The target was KdsC, the 3-deoxy-D-manno-octulosonate 8-phosphate phosphatase of Gammaproteobacteria.

Its sequence: MTSGDNNHAALDSELRALAARIELVVFDVDGVLTDGRLYLGDDGTEFKAFHVRDGHGFKLLREAGVKVAALSGRRSSAVIRRMDELQVDMYRQGCQHKDRDFLDLLQHLGIDRQATAYLGDDVIDLPAMRLAALPVAVADAHPRVRAMARWITTLGGGRGAARELCDLIVDAREAAPLPE

The starting minibinder: MKIVKKLYEYKIFAFDKEGELIGELEGSVTVEIPEDADLSETERLQDELIKRAIEELKEKIKKQ

A model of the two together, with the target as the first chain:
């Protein structure tokens, strides 16, 4: 009957229209670009794992003219290294008030909040998600985050959830009529 | 039953207790799973991949 290749075709037309208008996607990091787990070694070493295909999704967004940003509550050299490697347009760490940091991103990048998507996993994301035009939750997000989201990914954080959002937006923009 | 190949790609960073980057690893593996495998099975395979990659990175750091 229907297969996995029809997932985006099964999305409602309103969601597709919203996705086609997105000019900035903002990602939480831990629990979204990572699985949220702490990987620790015996000697105090810490490991942080990212899904490579999420990074390719960022490239596809940039090629489609969509800006990419990230907000992290934690500070981590891994996040700095990864965001620089992926050439994201802007990122912030140590975010205690993600709504304020979200608005600061928009001001700096010159983006209307009605053209924004936000992907989150935990309650610290709710203030920013309330401001975004397209609030999205990863599959394994906190129940309150899932309840606020306009769309919930099928994959969890660090497992391809971020790529799902990238694909939704890119696909919607490719299907949209070209500007006259 | 149909078997499909799934490509899992990863990037892993390692930091010492002072927060300095001391290693990184990027790679991929292709696994064969049933086309109708549920999400919990694919997630378990990804978790095992991450654990193996972390062990590989630990060995790489020891050789430095």
């Amino acid at each position: 009957m229907t297969s996995g290749d029809n997932n985006h075709a099964a999305l409602d037309s309103e969601l597709r229209a919203l996705a086609a208008r997105i000019e900035l996607v903002v990602f939480d990091v831990d629990g979204v670009l990572t699985d949220g787990r702490l990987y620790l070694g015996d000697d105090g070493t810490e490991f942080k794992a990212f899904h490579v295909r999420d990074g390719h999704g960022f490239k596809l967004l940039r090629e489609a003219g969509v800006k990419v940003a990230a907000l992290s509550g934690r500070r981590s050299s891994a996040v700095i290294r990864r965001m620089d490697e992926l050439q994201v347009d802007m990122y912030r760490q140590g975010c205690q008030h993600k709504d304020r940091d979200f608005l600061d991103l928009l001001q700096h990048l010159g983006i209307d909040r009605q053209a924004t998507a936000y992907l989150g996993d935990d309650v610290i994301d709710l203030p920013a998600m309330r401001l975004a035009a397209l609030p999205v939750a990863v599959a394994d997000a906190h129940p309150r985050v899932r309840a606020m989201a306009r769309w919930i990914t099928t994959l969890g954080g660090g497992r391809g959830a971020a790529r799902e959002l990238c694909d939704l937006i890119v696909d919607a923009r490719e299907a949209a009529p070209l500007p006259e | 039953m149909k078997i499909v190949k799934k490509l899992y790609e990863y990037k892993i960073f390692a930091f010492d207790k002072e927060g300095e980057l001391i290693g990184e690893l990027e790679g991929s593996v292709t696994v064969e799973i049933p086309e109708d495998a549920d999400l919990s099975e694919t997630e378990r395979l990804q978790d095992e991949l991450i654990k193996r990659a972390i062990e590989e990175l630990k060995e790489k750091i020891k050789k430095q």

Every structure and binding outcome described here came from computer prediction, not from measurement.

We begin with Lys11→Gly, in the binder's first strand, which was predicted to bind more weakly. Lys11 had made a backbone hydrogen bond with the target's Phe50 and a salt bridge with its Glu85. Glycine kept only the backbone bond. Nearby, the binder's Phe13 came away from target Ala78 and Arg81, and its Glu24 lost a salt bridge to Arg81. Glycine is flexible and a poor strand former, so it may have loosened the whole patch. The starting design remained the incumbent, our best so far.

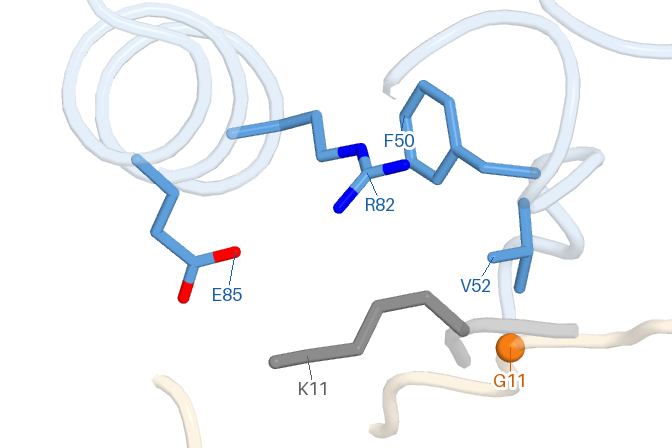
Lys11→Gly near target Phe50, Val52, Arg82 and Glu85, with the old side chain in gray, the new in orange and target residues in blue. Each close-up shows one of several predicted models, with close polar atoms joined by dashes; the text counts only contacts that most of the models share.

The second candidate combined Phe13→Tyr in the first strand, Leu21→Tyr in a loop and Lys58→Ala in the helix. Computed binding held level. Tyr13 preserved the phenylalanine's contacts and added a hydrogen bond to the target's Glu85, while positions 21 and 58 still rested on target Arg81 and Phe47, respectively. Any gain from one mutation could have been offset by another, and the set was not kept.

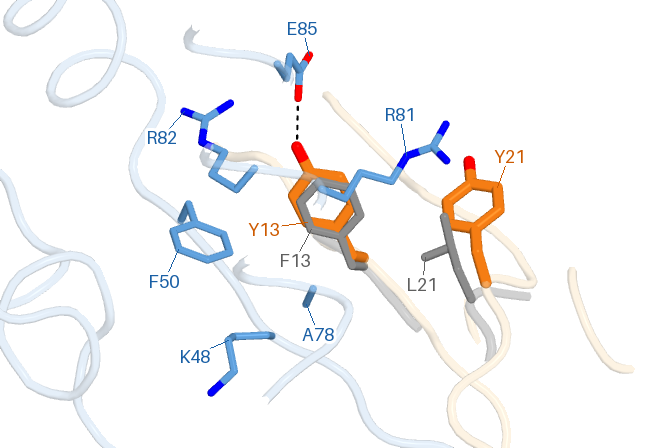
Phe13→Tyr and Leu21→Tyr beside target Lys48, Phe50, Ala78, Arg81, Arg82 and Glu85.

Next came Tyr10→Trp and Glu26→Gly, one in each strand, with Leu57→Val in the helix. Computed binding went down. Like the tyrosine, Trp10 only grazed the target's Phe50 and Val52. Gly26 gave up a faint contact with Val52, and Val57 stayed against target Phe47. These small shifts explain little. A glycine in a strand was again a suspect, but the three mutations could not be separated.

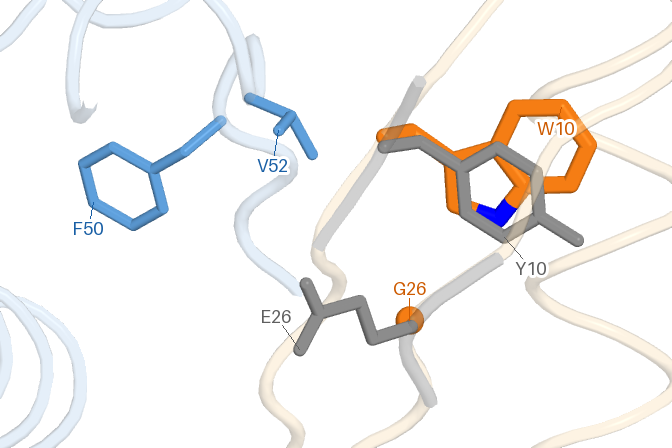
Tyr10→Trp and Glu26→Gly near target Phe50 and Val52.

Leu21→Thr, in the binder's loop, left predicted binding essentially unchanged. Leucine had simply leaned on the target's Arg81. Threonine did so too, and added hydrogen bonds to target Ser77 and the backbone of Ala78. Why was that no help? Perhaps because polar groups must give up water to bond with each other, which can make the exchange roughly even.

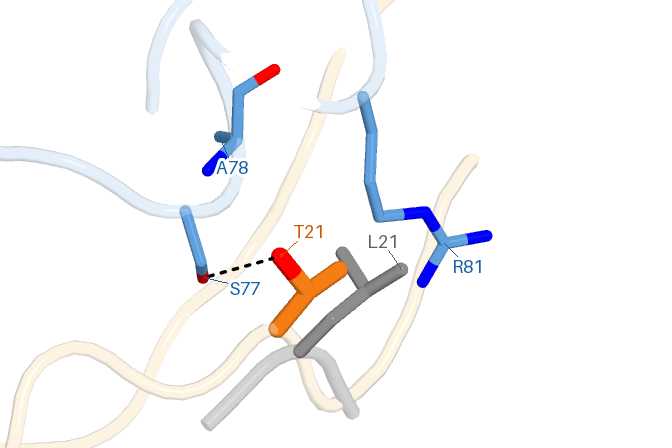
Leu21→Thr beside target Ser77, Ala78 and Arg81.

Then Phe13→Tyr was tried by itself, and this candidate was predicted to bind more tightly. The ring still lay among the target's Phe50, Ala78, Arg81 and Arg82, and the backbone still paired with its Lys48. What was new was a hydrogen bond to target Glu85. The hydroxyl apparently found a partner at no cost in packing, a benefit that the accompanying mutations in the second candidate may have masked. This became the incumbent, and Tyr13 was carried forward.

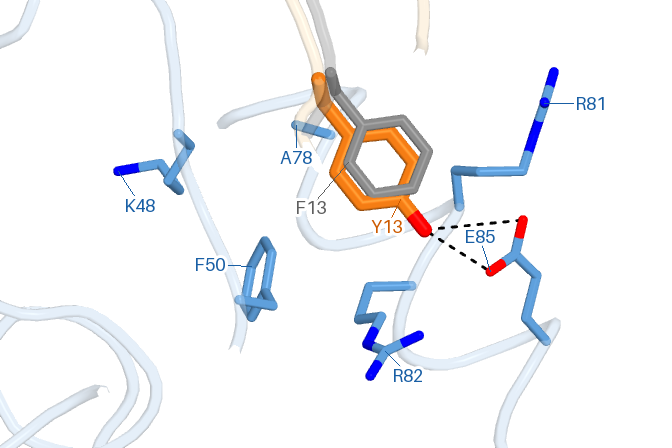
Phe13→Tyr among target Lys48, Phe50, Ala78, Arg81, Arg82 and Glu85.

With Glu41→Val, in the binder's helix, computed binding stayed where it was. Neither side chain made lasting contact with the target, so swapping a charge for a hydrophobic group had little to act on. The incumbent stood.

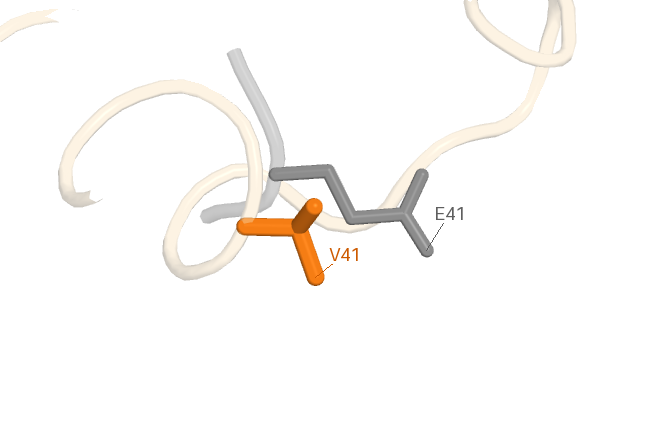
Glu41→Val, with no target residue close enough to be drawn.

Two residues along the helix, Glu43→Asn likewise made no real difference to predicted binding. Both residues lay against the target's Arg159 and made a backbone hydrogen bond to it. The glutamate had formed no salt bridge there, which may be why its charge was dispensable.

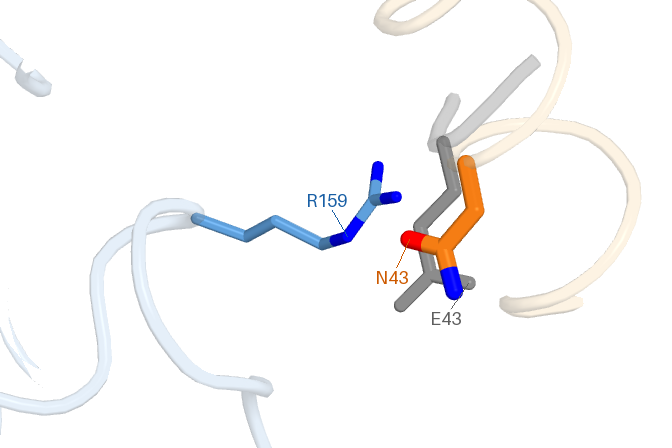
Glu43→Asn next to target Arg159.

The following candidate joined Tyr10→Glu, in the first strand, to Glu41→Val and Glu43→Asn. Computed binding went up. Where tyrosine had only brushed the target's Phe50 and Val52, Glu10 formed a hydrogen bond with its His51. The binder's Glu9 and Glu26 also engaged Val52, through backbone pairing and packing, respectively, while positions 41 and 43 behaved as before. Since each helix mutation had been neutral alone, Glu10 was the likeliest contributor, though it was never tested singly. All three passed into the new incumbent.

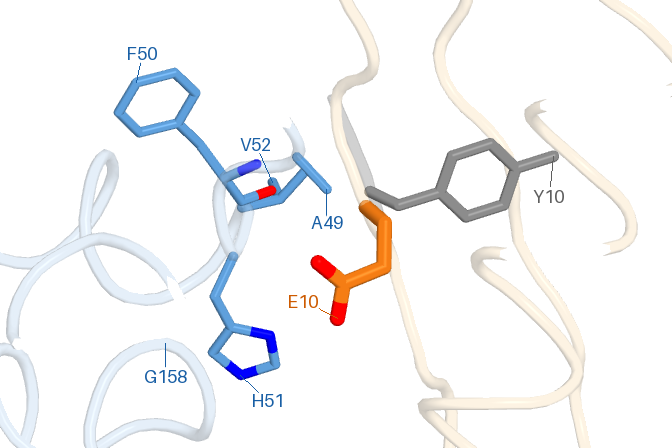
Tyr10→Glu near target Ala49, Phe50, His51, Val52 and Gly158.

Lys11→Asn, Tyr13→Leu and Phe15→Gln then changed three positions along one face of the first strand, and the result was predicted to bind about as well as the incumbent. All three kept their backbone bonds to the target's strand. Asn11 lost the salt bridge to target Glu85, but replaced an unfavorable charge pairing with target Arg82 by simple packing. Leu13 lost both Arg82 and Glu85. Gln15 added hydrogen bonds to the target's Ser76 and the backbone of Ala78, so gains may have balanced losses. The set was not adopted, but it showed that the Lys11 salt bridge could be spared, at least in this company.

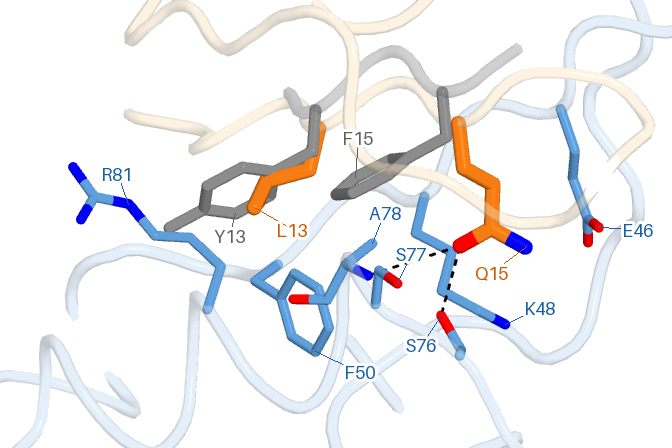
Tyr13→Leu and Phe15→Gln near target Glu46, Lys48, Phe50, Ser76, Ser77, Ala78 and Arg81.

Tyr13→Glu, on its own, sent computed binding sharply down. Glutamate held the backbone bond with the target's Lys48 and even gained a salt bridge to Arg81. But it lost the tyrosine's packing against target Phe50, Ala78, Arg81 and Arg82, and put a negative charge beside Glu85. The arginines might make this site look ideal for an acid, yet it seemed to need a nonpolar surface, which phenylalanine, tyrosine and leucine all offered.

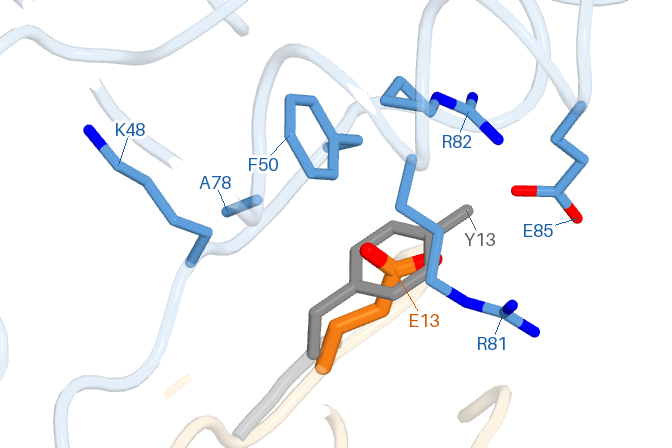
Tyr13→Glu among target Lys48, Phe50, Ala78, Arg81, Arg82 and Glu85.

Another candidate carried Leu7→Lys and Glu9→Leu in the first strand, plus Asn43→Asp in the helix. Predicted binding hardly moved. Position 7 kept its backbone hydrogen bond to the target's Arg53, and position 9 still paired with and lay against Val52. Backbone bonds can survive very different side chains, which probably explains the tolerance. Asp43 added a salt bridge to target Arg159, without a net benefit for the set.

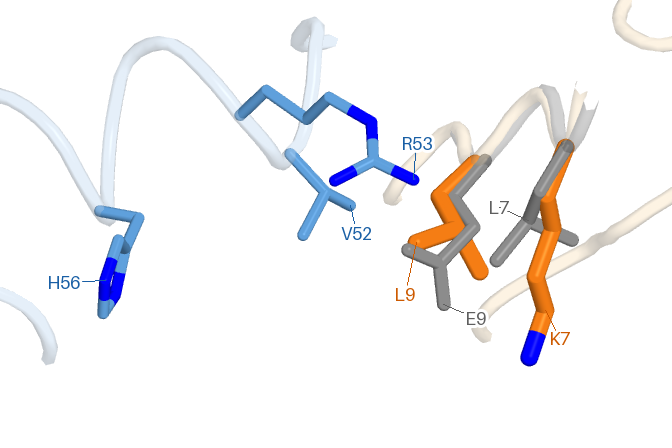
Glu9→Leu and Leu7→Lys near target Val52, Arg53 and His56.

Glu9→Gln in the strand, Lys17→Ala in the loop and Lys58→Leu in the helix together left computed binding steady. Gln9 met the target's Val52 just as glutamate had, and Leu58 took over the lysine's contact with target Phe47. Ala17 largely withdrew from target Gly44, suggesting that this contact had been worth little. The incumbent stayed.

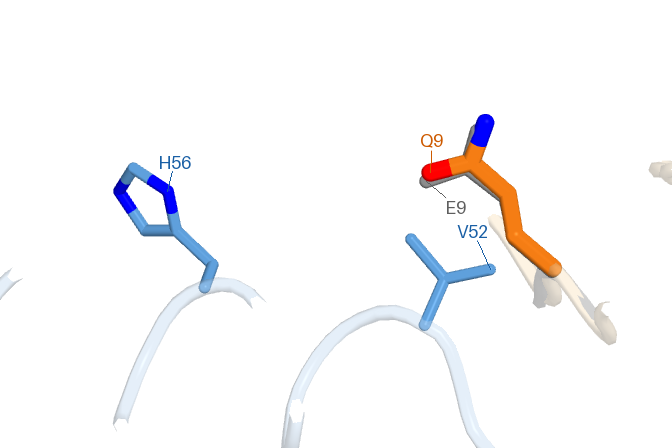
Glu9→Gln near target Val52 and His56.

Now consider Ile54→Trp, in the binder's helix, which was predicted to bind much more weakly. Isoleucine had fitted against two target rings, Tyr39 and Phe47. Tryptophan touched only Phe47, and although the binder's Ile50 picked up that ring, its Ala14, Leu57 and Lys58 all lost it. The bulky indole probably pried apart a cluster that had already been well filled.

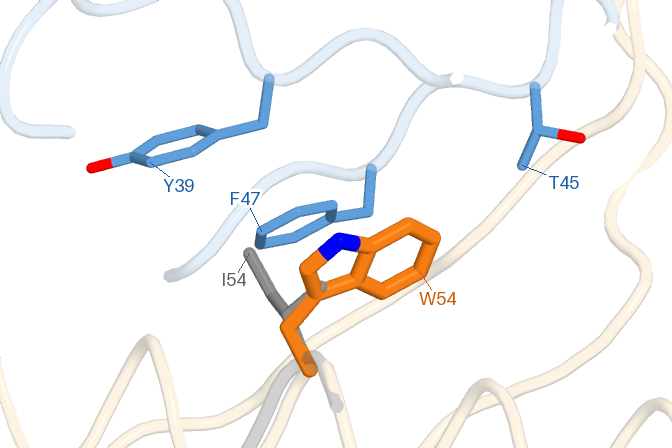
Ile54→Trp beside target Tyr39, Thr45 and Phe47.

For Glu10→Leu and Tyr13→Leu in the first strand, combined with Gln46→Glu in the helix, computed binding fell steeply. Leu10 could not make the hydrogen bond to the target's His51. Leu13 retained target Phe50 and Ala78 but lost Arg81, Arg82 and Glu85. New salt bridges, from the binder's Glu46 to target Arg159 and from its Glu9 to target Arg53, did not make up the difference. Leu13 had been tolerated with other partners, so we cannot assign this drop to it alone.

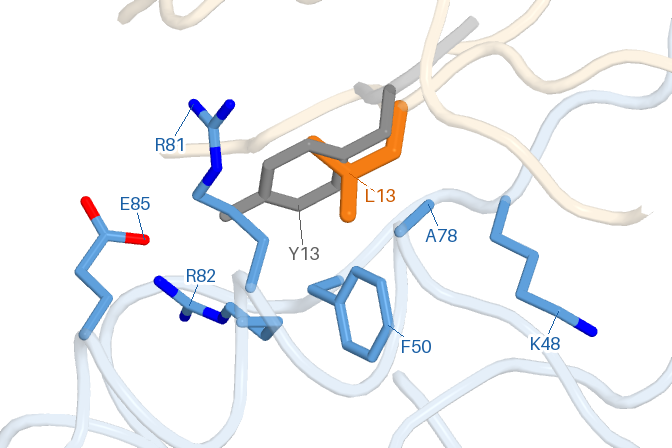
Tyr13→Leu among target Lys48, Phe50, Ala78, Arg81, Arg82 and Glu85.

We turn to Glu24→Leu and Glu26→Gln in the second strand, with Leu57→Ala in the helix. This candidate was predicted to bind far more weakly. Glu24 had formed a salt bridge with the target's Arg81, despite lying near its Glu85, whereas leucine found no stable contact. Gln26 still touched target Val52, and Ala57 still reached target Phe47, though alanine has less surface to offer. The missing bridge and the smaller helix residue were both plausible causes, and neither was isolated.

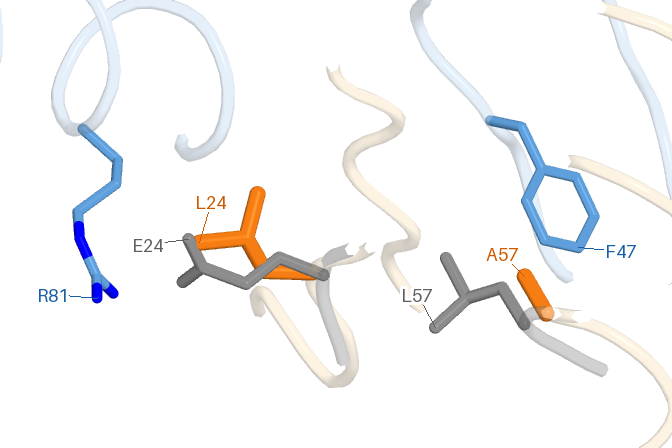
Glu24→Leu and Leu57→Ala with target Phe47 and Arg81.

Ile12→Phe, in the first strand, brought a large drop in computed binding. Isoleucine had nestled against the target's Phe47 and Ala49, but phenylalanine kept only Ala49, and the binder's Glu10 lost its bond to target His51. As at position 54, an aromatic ring seemed too large or the wrong shape for a space that suited isoleucine.

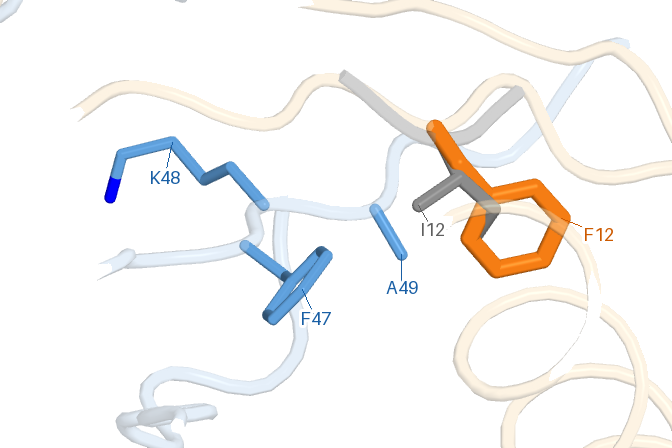
Ile12→Phe against target Phe47, Lys48 and Ala49.

With Asp16→Glu, in the loop after the first strand, computed binding went far down, and the complex could no longer be modelled with confidence. Aspartate had only skimmed the target's Gly44 and Thr45, so its contacts do not explain the result. Aspartate often stabilizes turns by bonding to nearby backbone, and one extra carbon might have upset that, but this remains a guess.

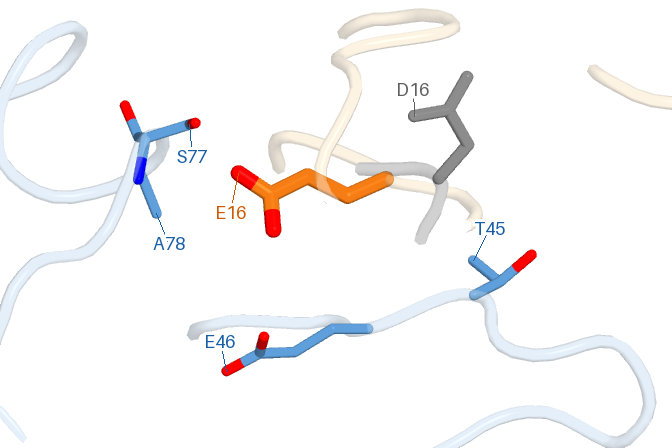
Asp16→Glu, laid onto the incumbent's pose, near target Thr45, Glu46, Ser77 and Ala78.

Gln46→Arg, in the binder's helix, was predicted to bind more weakly. Glutamine had rested against the target's Arg159. Arginine did too, and gained a hydrogen bond to the backbone of target Gly158, but it brought two positive charges together. The binder's Asn43 traded its backbone bond to Arg159 for a different hydrogen bond, and its Glu10 let go of target His51. Repulsion and added bulk may both have disturbed this corner.

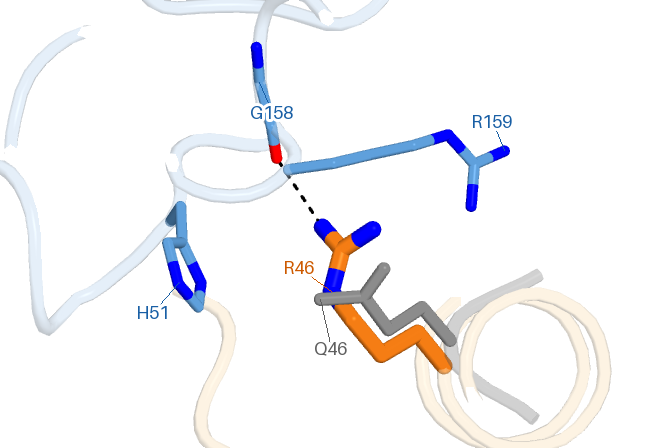
Gln46→Arg near target His51, Gly158 and Arg159.

The best design overall was therefore the one carrying Tyr10→Glu, Phe13→Tyr, Glu41→Val and Glu43→Asn. It was predicted to bind far more tightly than the starting design, with a confidently modelled interface.

Its sequence: MKIVKKLYEEKIYAFDKEGELIGELEGSVTVEIPEDADLSVTNRLQDELIKRAIEELKEKIKKQ

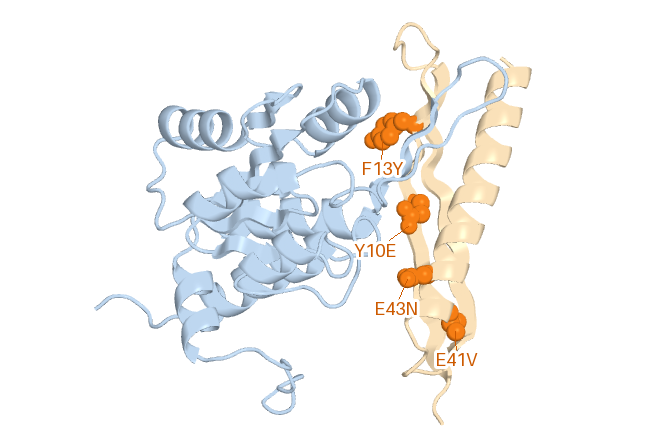
The final complex, with the target in pale blue, the binder in pale orange and the side chains that differ from the start as orange spheres.

So what did this target want? The predictions favored a binder strand paired with the target's own, through backbone bonds from positions 9, 11, 13 and 15 to target Val52, Phe50, Lys48 and Glu46. At binder position 13 they favored tyrosine, whose ring covered target Phe50 and its neighbors while its hydroxyl reached Glu85. Around target Phe47, they favored isoleucine at binder positions 12 and 54. Less certainly, they supported keeping Leu57 against that ring, Glu10 facing target His51 and Glu24 facing target Arg81. Binder positions 7, 9, 17, 21, 41, 43 and 58 looked more forgiving.

The predictions argued against glycine at binder position 11, an acid at 13, aromatic bulk at 12 or 54, arginine at 46 and lengthening Asp16. Extra salt bridges and hydrogen bonds were no guarantee of tighter computed binding. The candidates that improved it added a polar contact while preserving the strand pairing and the close nonpolar fit.